Scientist: The binder covers a patch of helices and loops on a Nocardioides histidine phosphatase family protein, where hydrophobic side chains lie among charged ones.

The target sequence is: MKRTLVLVRHAEAASWAPSDVERELTPAGTEMAGVLGGWLRDQGVVPDTALVSGATRTRQTWAALAAAAGWQLAPTYDDGLYAAGPDTALDLIRFADPDAATLLVLGHNPTIHFLAQVLSDGTGDPTLTESLMIGFPPASVAVLEFDVEWARVTEGYGLLTAVRPGR

The three-helix minibinder starts as: DKEEEFEKDIFELARKQWRKYKKSDSEGFFEEFKKRLKKLFEKYGDPELEKPYEKYLEDFLSEDR

Computed backbone of the complex, before any changes:
């Protein structure tokens, strides 16, 4: 069974809040998330499960994104994603429901950008790799496909099939 | 050709970093990655080669997550 991983960086957030975890999306960030949701809908991307960092900005990104995409899915909010390094984030991916065909993970740079890069096998359309190596700004998405179960996902196993830099 | 080699070096550095530094938190892991990435840029020492990747580097230097 083919597994699709959708890695999303939260949209633009305000620079100030009482604490970093409470930083909210800017009005432009909310609009960016909506545009991303529409794009995902137009690509036919429909997650079976979603794992979203517990930070305010990632929750708000999900809300705008899912509304625009028309998704009814309730995500799992995970505070561990807020400060996760790549190993921890990969462990969370590996624990995904084995029957889920499409997993969306909404988190933070640098971990999300790094994972998109290192999980890729380096093949496929070279313009996607080039885009990823230029940057992964707010509201960016990368889509990877795997021929293994979630529990076996590791570095270099994914085929990069789409990259959309945030805008 | 030199640009292609530089891109491959960046890609390989990311993979080597992950294999070598098995840390659970983002801050510790990426502090070391940033240092190694800067060293790679310094090793090449070519502003024209580095310019397309300045934003890539900023993703790992930025304190704004």
């Amino acid at each position: 069974m083919k597994r699709t991983l959708v890695l999303v960086r939260h949209a633009e957030a305000a620079s100030w809040a009482p604490s970093d975890v409470e930083r909210e999306l800017t009005p432009a960030g909310t609009e960016m998330a909506g545009v991303l949701g529409g794009w995902l809908r137009d690509q036919g991307v429909v997650p079976d499960t979603a794992l979203v960092s517990g930070a305010t900005r990632t929750r708000q990104t999900w809300a705008a994104l899912a509304a625009a995409a028309g998704w009814q899915l309730a995500p799992t909010y995970d505070d561990g994603l807020y400060a996760a390094g790549p190993d921890t984030a990969l462990d969370l991916i590996r624990f995904a429901d084995p029957d889920a065909a499409t997993l969306l993970v909404l988190g933070h740079n640098p971990t999300i950008h790094f994972l998109a890069q290192v999980l890729s096998d380096g093949t496929g359309d070279p313009t996607l790799t080039e885009s990823l190596m230029i940057g992964f700004p707010p509201a960016s998405v990368a889509v990877l496909e795997f021929d293994v179960e979630w529990a076996r996902v590791t570095e270099g196993y994914g085929l990069l099939t789409a990259v959309r830099p945030g805008r | 050709d030199k640009e292609e080699e530089f891109e491959k070096d960046i890609f390989e550095l990311a993979r080597k970093q992950w294999r070598k530094y098995k840390k659970s938190d983002s801050e510790g892991f990426f502090e070391e990655f940033k240092k190694r990435l800067k060293k790679l840029f310094e090793k090449y020492g070519d502003p024209e080669l580095e310019k397309p990747y300045e934003k890539y580097l900023e993703d790992f230097l930025s304190e704004d997550r």

Colleague: All structures and binding effects here are computed, not measured. Each round changes the parent sequence, the best binder so far.

Scientist: The first swap is K55I. Lys55, in binder helix 3, grazes target Ile134.

Colleague: Predicted binding is much weaker, and the model cannot place the binder reliably. So slight a contact doesn't explain that.

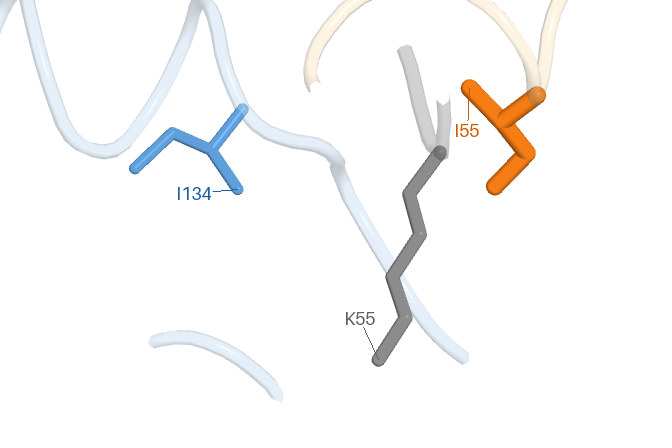
K55I overlaid on the parent's pose near Ile134, with the old side chain gray, the new orange and target residues blue. Each close-up shows one of several predicted models, with close polar atoms joined by dashes; a bond that most other predictions lack is treated as absent in the text.

Scientist: What about K55I with E7I and D59N? Glu7, in helix 1, rests on target Met133; Asp59, in helix 3, hydrogen-bonds to target His113 and the Phe136 backbone.

Colleague: Binding is predicted to be weaker. Ile7 only brushes the target, while Ile55 and Asn59 make no lasting contact. Losing those hydrogen bonds may contribute.

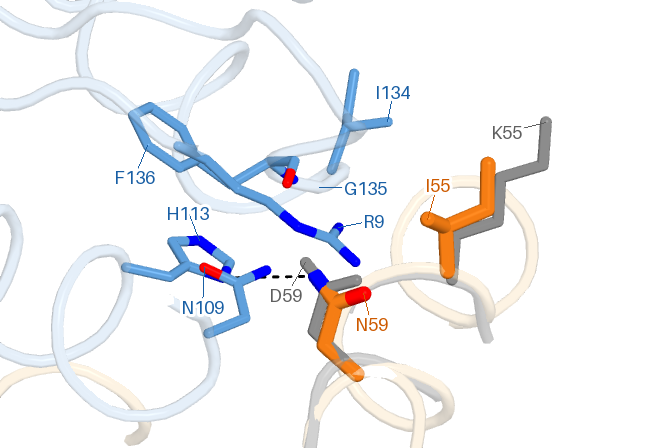
D59N and K55I near target His113, Ile134 and Phe136.

Scientist: And K22R with S26L? Loop residue Lys22 skims target Asp87, and Ser26, in helix 2, skims target Ala83 to Gly85.

Colleague: Predicted binding is essentially unchanged, so the parent stays. Leu26 settles against that stretch, but binder Phe11 leaves target Met133, perhaps offsetting the gain.

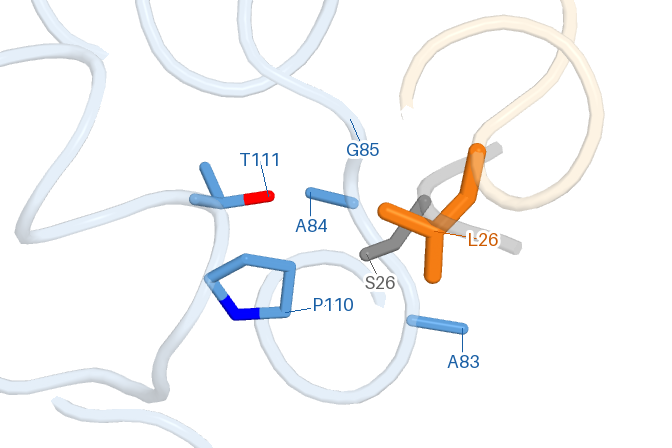
S26L beside target Ala83, Ala84 and Gly85.

Scientist: Next, E7V and Y56F. Both original residues touch target Met133, and Tyr56, in helix 3, hydrogen-bonds to target Gln117.

Colleague: This variant is less likely to bind, by the model, and its placement is uncertain. The missing tyrosine hydroxyl could matter, as could Val7.

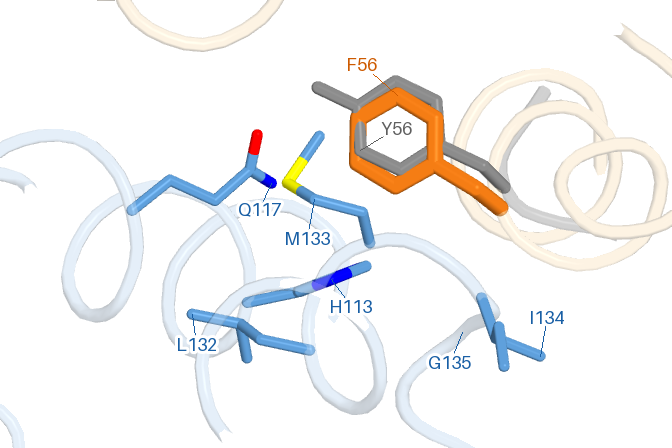
Y56F near target His113, Gln117 and Met133.

Scientist: W18Y with F29M? Trp18, in helix 1, covers target Pro86, Leu90, Phe114 and Val118 and hydrogen-bonds to Asp87. Phe29, in helix 2, shares that proline and phenylalanine.

Colleague: Predicted binding weakens sharply, with no dependable pose. Reshaping two neighbors on one hydrophobic patch may spoil the fit.

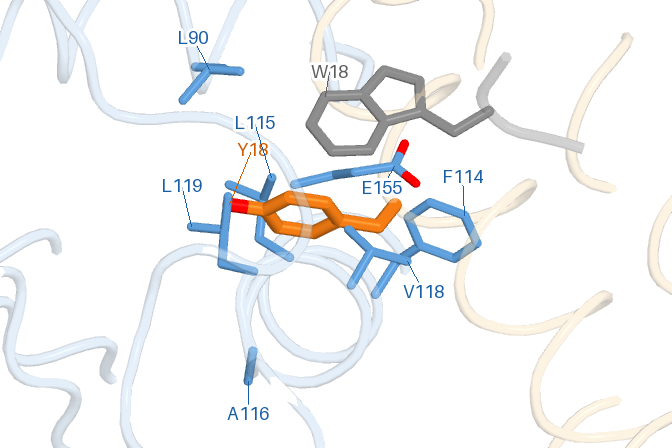
W18Y overlaid on the parent's pose near target Leu90, Phe114 and Val118.

Scientist: Suppose Phe29 changes through F29Y, while D59E lengthens the acid bonded to target His113.

Colleague: The model finds binding far less likely and settles on no pose. Burying a hydroxyl or displacing a carboxylate could each be costly.

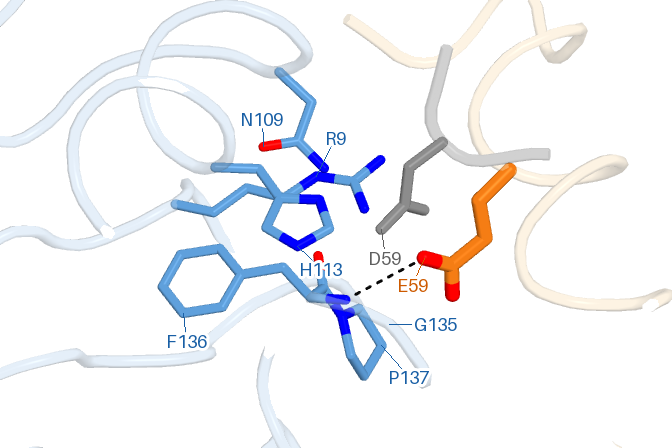
D59E near target His113 and Phe136.

Scientist: F60L alone? Phe60, in helix 3, lies against target Pro110, His113 and Phe114.

Colleague: Predicted binding is weaker, and the pose becomes doubtful. In this parent, leucine probably covers too little of that surface.

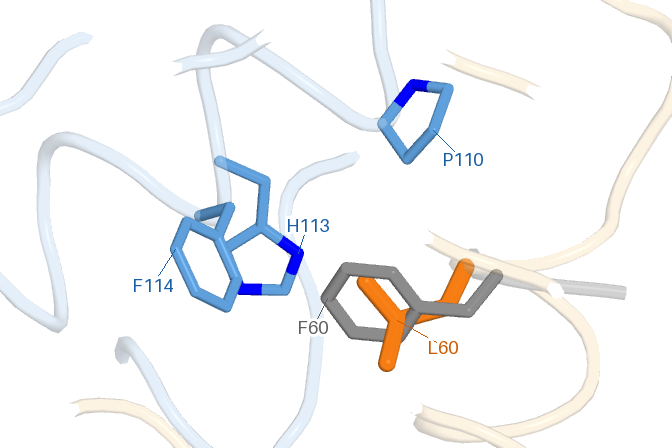
F60L near target Pro110, His113 and Phe114.

Scientist: Now Y56M, D59Y and R65H. Tyr56 and Asp59 flank target His113; terminal Arg65 touches target Pro110 and makes backbone hydrogen bonds to target His10 and Arg57.

Colleague: Binding becomes much less likely, by the model, with no trustworthy placement. Three hydrogen-bonding residues change together, so the cause is unresolved.

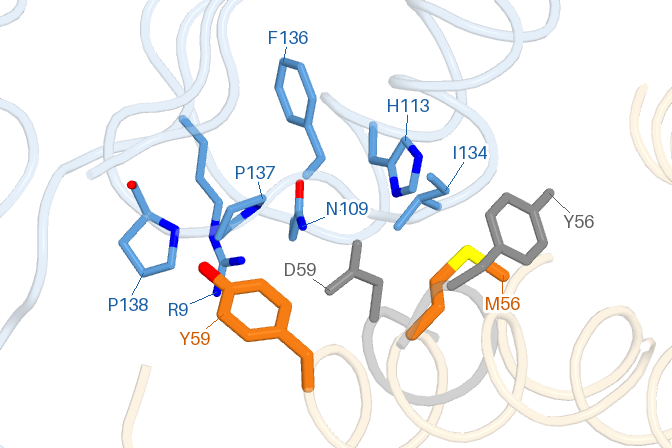
D59Y and Y56M overlaid on the parent's pose near target His113 and Phe136.

Scientist: K23R, F33Q and K55R? Loop residue Lys23 grazes target Asp87, Phe33 in helix 2 meets target Phe114, and Lys55 grazes target Ile134.

Colleague: Much weaker predicted binding, without a settled pose. Both lysine swaps preserve charge, so I suspect the lost aromatic contact.

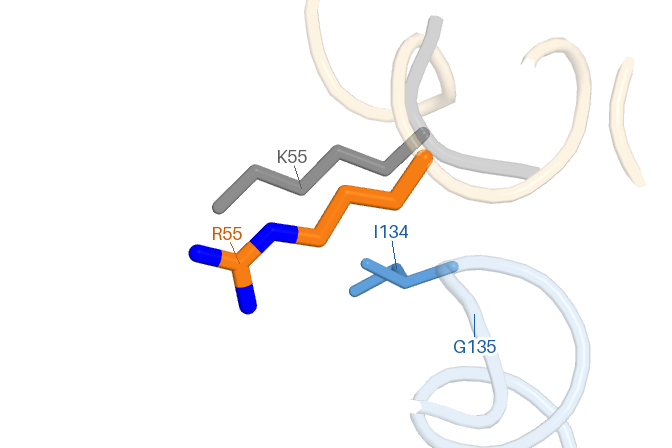
K55R near target Ile134 and Gly135.

Scientist: E4Q and F11I, in helix 1? Glu4 has no lasting contact, and Phe11 touches target Gly122 and Met133.

Colleague: Predicted binding is stronger, and this becomes the parent sequence. Gln4 stays free and Ile11 keeps Met133. Binder Arg15 gains target Val118 and Glu155, and binder Trp18 gains target Leu115. A smaller residue may let the helix sit closer, though removing a negative charge could also help.

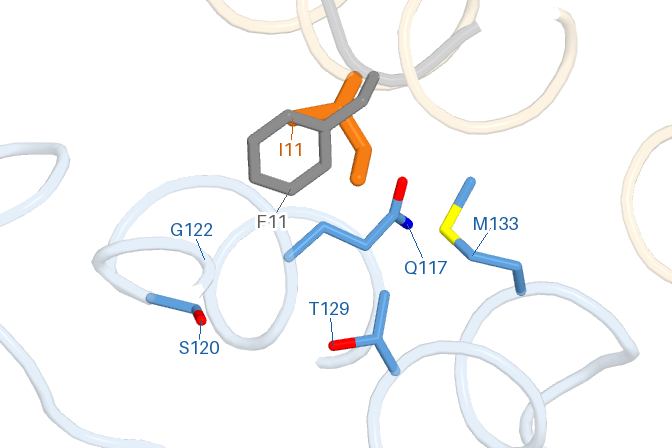
F11I near target Gly122 and Met133.

Scientist: R19K, S24A and F30L? Arg19 forms a salt bridge with target Glu155, and loop residue Ser24 skims target Gly85 and Asp87. Phe30, in helix 2, contacts target Pro86, Pro110, Thr111 and Phe114.

Colleague: This one is far less likely to bind, by the model, and has no clear pose. Leucine may underfill Phe30's site, but the swaps can't be separated.

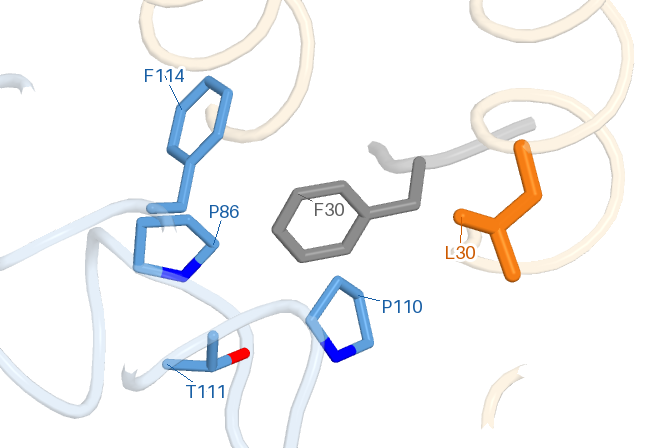
F30L near target Pro86, Pro110, Thr111 and Phe114.

Scientist: E3K? Glu3, early in helix 1, makes no regular contact.

Colleague: The model rates binding more likely, so the swap joins the parent sequence. Lys3 forms a salt bridge with target Glu130, and that charge pairing is the likely reason.

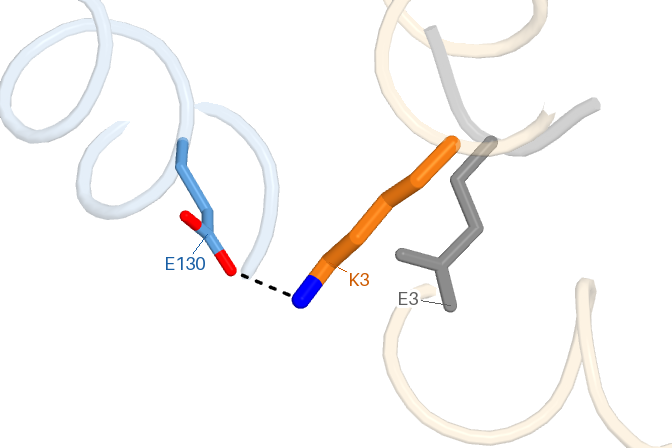
E3K beside target Glu130.

Scientist: A14G? Ala14, midway along helix 1, sits against target Phe114.

Colleague: Predicted binding weakens. Gly14 only brushes target Phe114 and Val118. The methyl probably fills a small gap, and glycine also tends to destabilize helices.

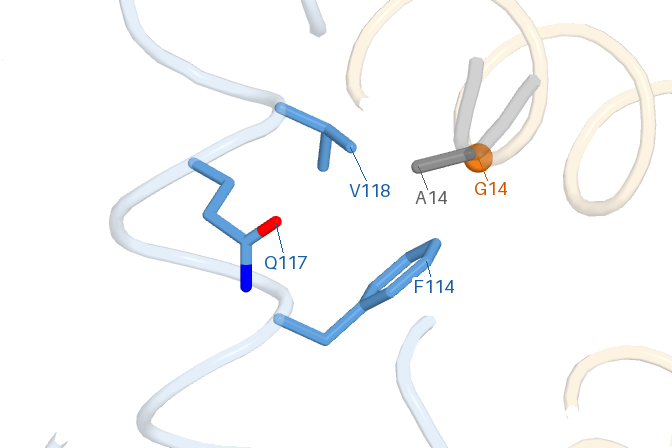
A14G near target Phe114 and Val118.

Scientist: S24Q, F60M and D64Q? Ser24 currently lacks a lasting contact, Phe60 touches target Pro110, His113 and Phe114, and tail residue Asp64 pairs with target Arg23.

Colleague: Binding is less likely, by the model. Gln24 grazes target Gly85, Met60 loses Phe114, and Gln64 touches Arg23 without a salt bridge. Either loss might contribute.

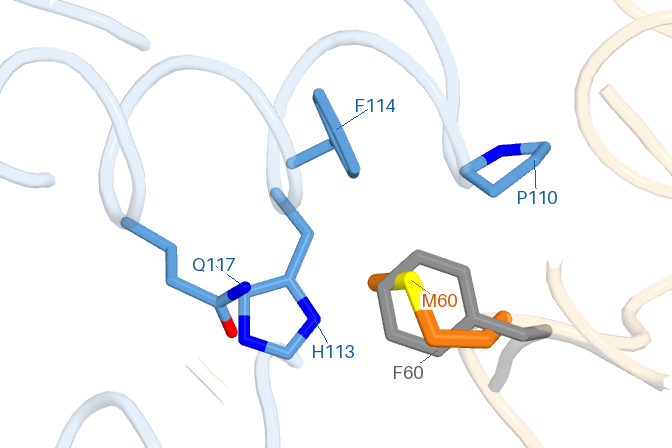
F60M near target Pro110, His113 and Phe114.

Scientist: A14F, R15K and K55R? Ala14 meets target Phe114, Arg15 touches target Val118 and hydrogen-bonds to the Ser120 backbone, and Lys55 skims target Ile134.

Colleague: Predicted binding falls steeply. Phe14 reaches target Phe114 and Gln117, Arg55 remains peripheral, and Lys15 loses hold. Binder Trp18 also sheds contacts, so the added bulk may push helix 1 away.

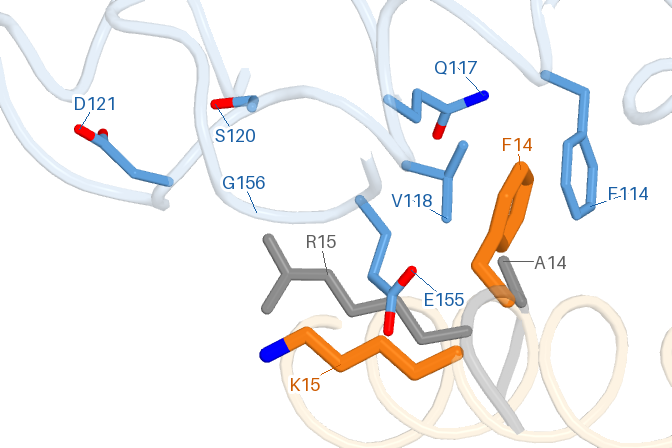
R15K and A14F near target Phe114, Val118 and Ser120.

Scientist: F29L by itself, where Phe29 lies against target Pro86 and Phe114?

Colleague: The model makes binding much less likely and leaves the pose unresolved. Leucine is hydrophobic too, so the ring's size and shape seem to matter.

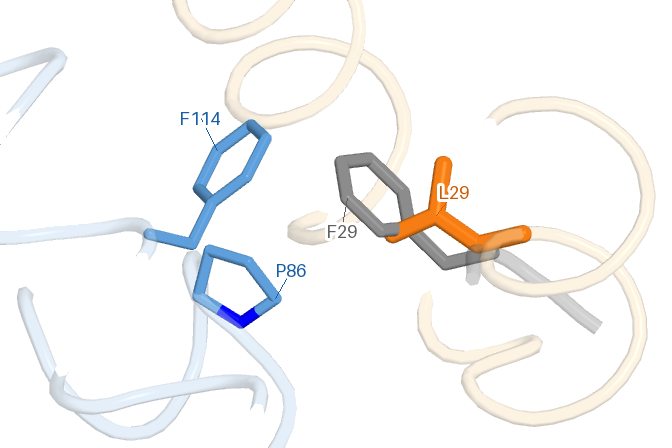
F29L overlaid on the parent's pose near target Pro86 and Phe114.

Scientist: R19S, S26T and Y56H? Arg19 pairs with target Glu155, Ser26 skims target Ala83 to Gly85, and Tyr56 contacts target His113, Gln117 and Met133.

Colleague: Predicted binding is far weaker, with no reliable placement. Serine cannot keep the salt bridge, one plausible cause among several.

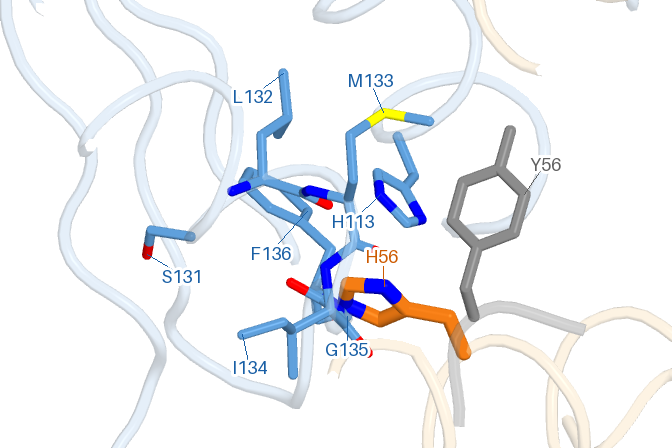
Y56H overlaid on the parent's pose near target His113 and Met133.

Scientist: W18L, Y21N and F60L? Trp18 spreads across the patch around target Leu90 and Val118, loop residue Tyr21 has no lasting contact, and Phe60 touches target Pro110, His113 and Phe114.

Colleague: This variant is more likely to bind, by the model, and becomes the parent sequence. Leu18 keeps target Pro86, Asp87, Leu90 and Val118, while Leu60 keeps only Pro110. Asn21 hydrogen-bonds to target Asp91, and binder Lys22 and Ser24 gain backbone hydrogen bonds, though Lys3 loses its salt bridge. Perhaps the smaller Leu18 lets the loop approach. F60L alone hurts an earlier parent, so the credit goes only to the combination.

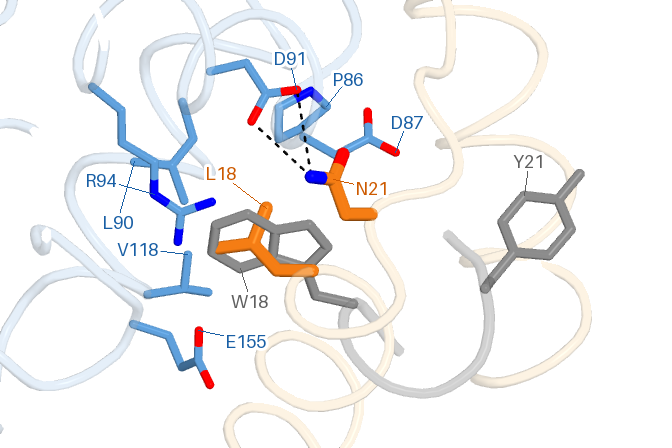
W18L and Y21N near target Asp87, Leu90 and Asp91.

Scientist: D25N and F29R? Loop residue Asp25 brushes target Ala83 to Gly85, and Phe29 contacts target Pro86, Asp87 and Phe114.

Colleague: Much weaker binding is predicted, and the pose is unclear. Arginine probably suits this largely hydrophobic site poorly, although Asn25 may contribute.

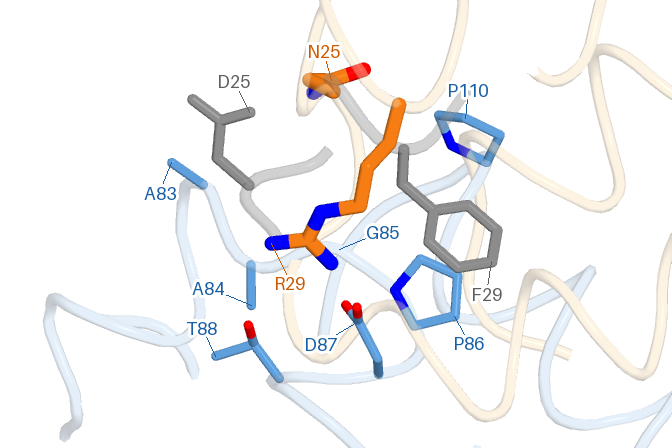
F29R and D25N overlaid on the parent's pose near target Gly85, Pro86 and Asp87.

Scientist: Which design comes out best?

Colleague: The one with E3K, E4Q, F11I, W18L, Y21N and F60L. Its predicted binding is far stronger than the start's, and its modelled interface is confident.

Its sequence is: DKKQEFEKDIIELARKQLRKNKKSDSEGFFEEFKKRLKKLFEKYGDPELEKPYEKYLEDLLSEDR

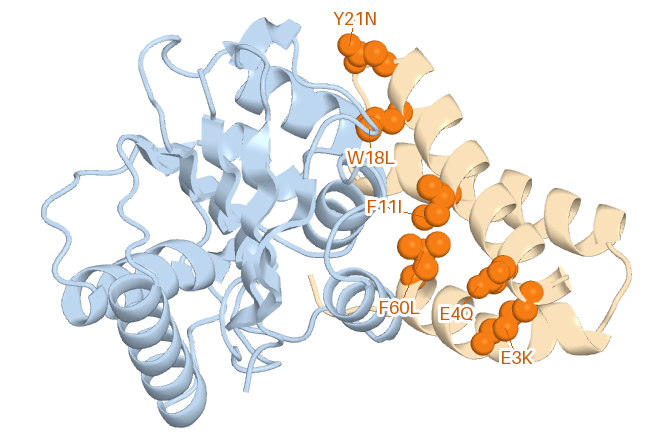
The final complex, with the target pale blue, the binder pale orange and changed side chains as orange spheres.

Scientist: So what does this target want?

Colleague: The predictions favor a hydrophobic center: binder Phe29, Phe30 and Phe33 around target Phe114, a small alanine at 14, and leucine at 18 against target Leu90 and Val118. Single swaps support Phe29 and Ala14; the other three rest on contacts and combined swaps.

Around that center, they favor polar partners. Binder Arg15 bonds to the target Ser120 backbone, and binder Arg19 pairs with target Glu155. Binder Asn21 and Lys23 meet target Asp91, while the loop's backbone bonds to target Gly85, Asp87 and Thr88. Binder Glu63 and Asp64 pair with target Arg9 and Arg23. Lysine at 3 beats glutamate, although its salt bridge doesn't persist.

They argue against replacing Phe29, putting glycine at 14 or isoleucine at 55, and shrinking Phe60 in isolation. Every variant changing Tyr56 or Asp59 also fares worse, but always alongside other swaps, and neither is among the final design's main contacts.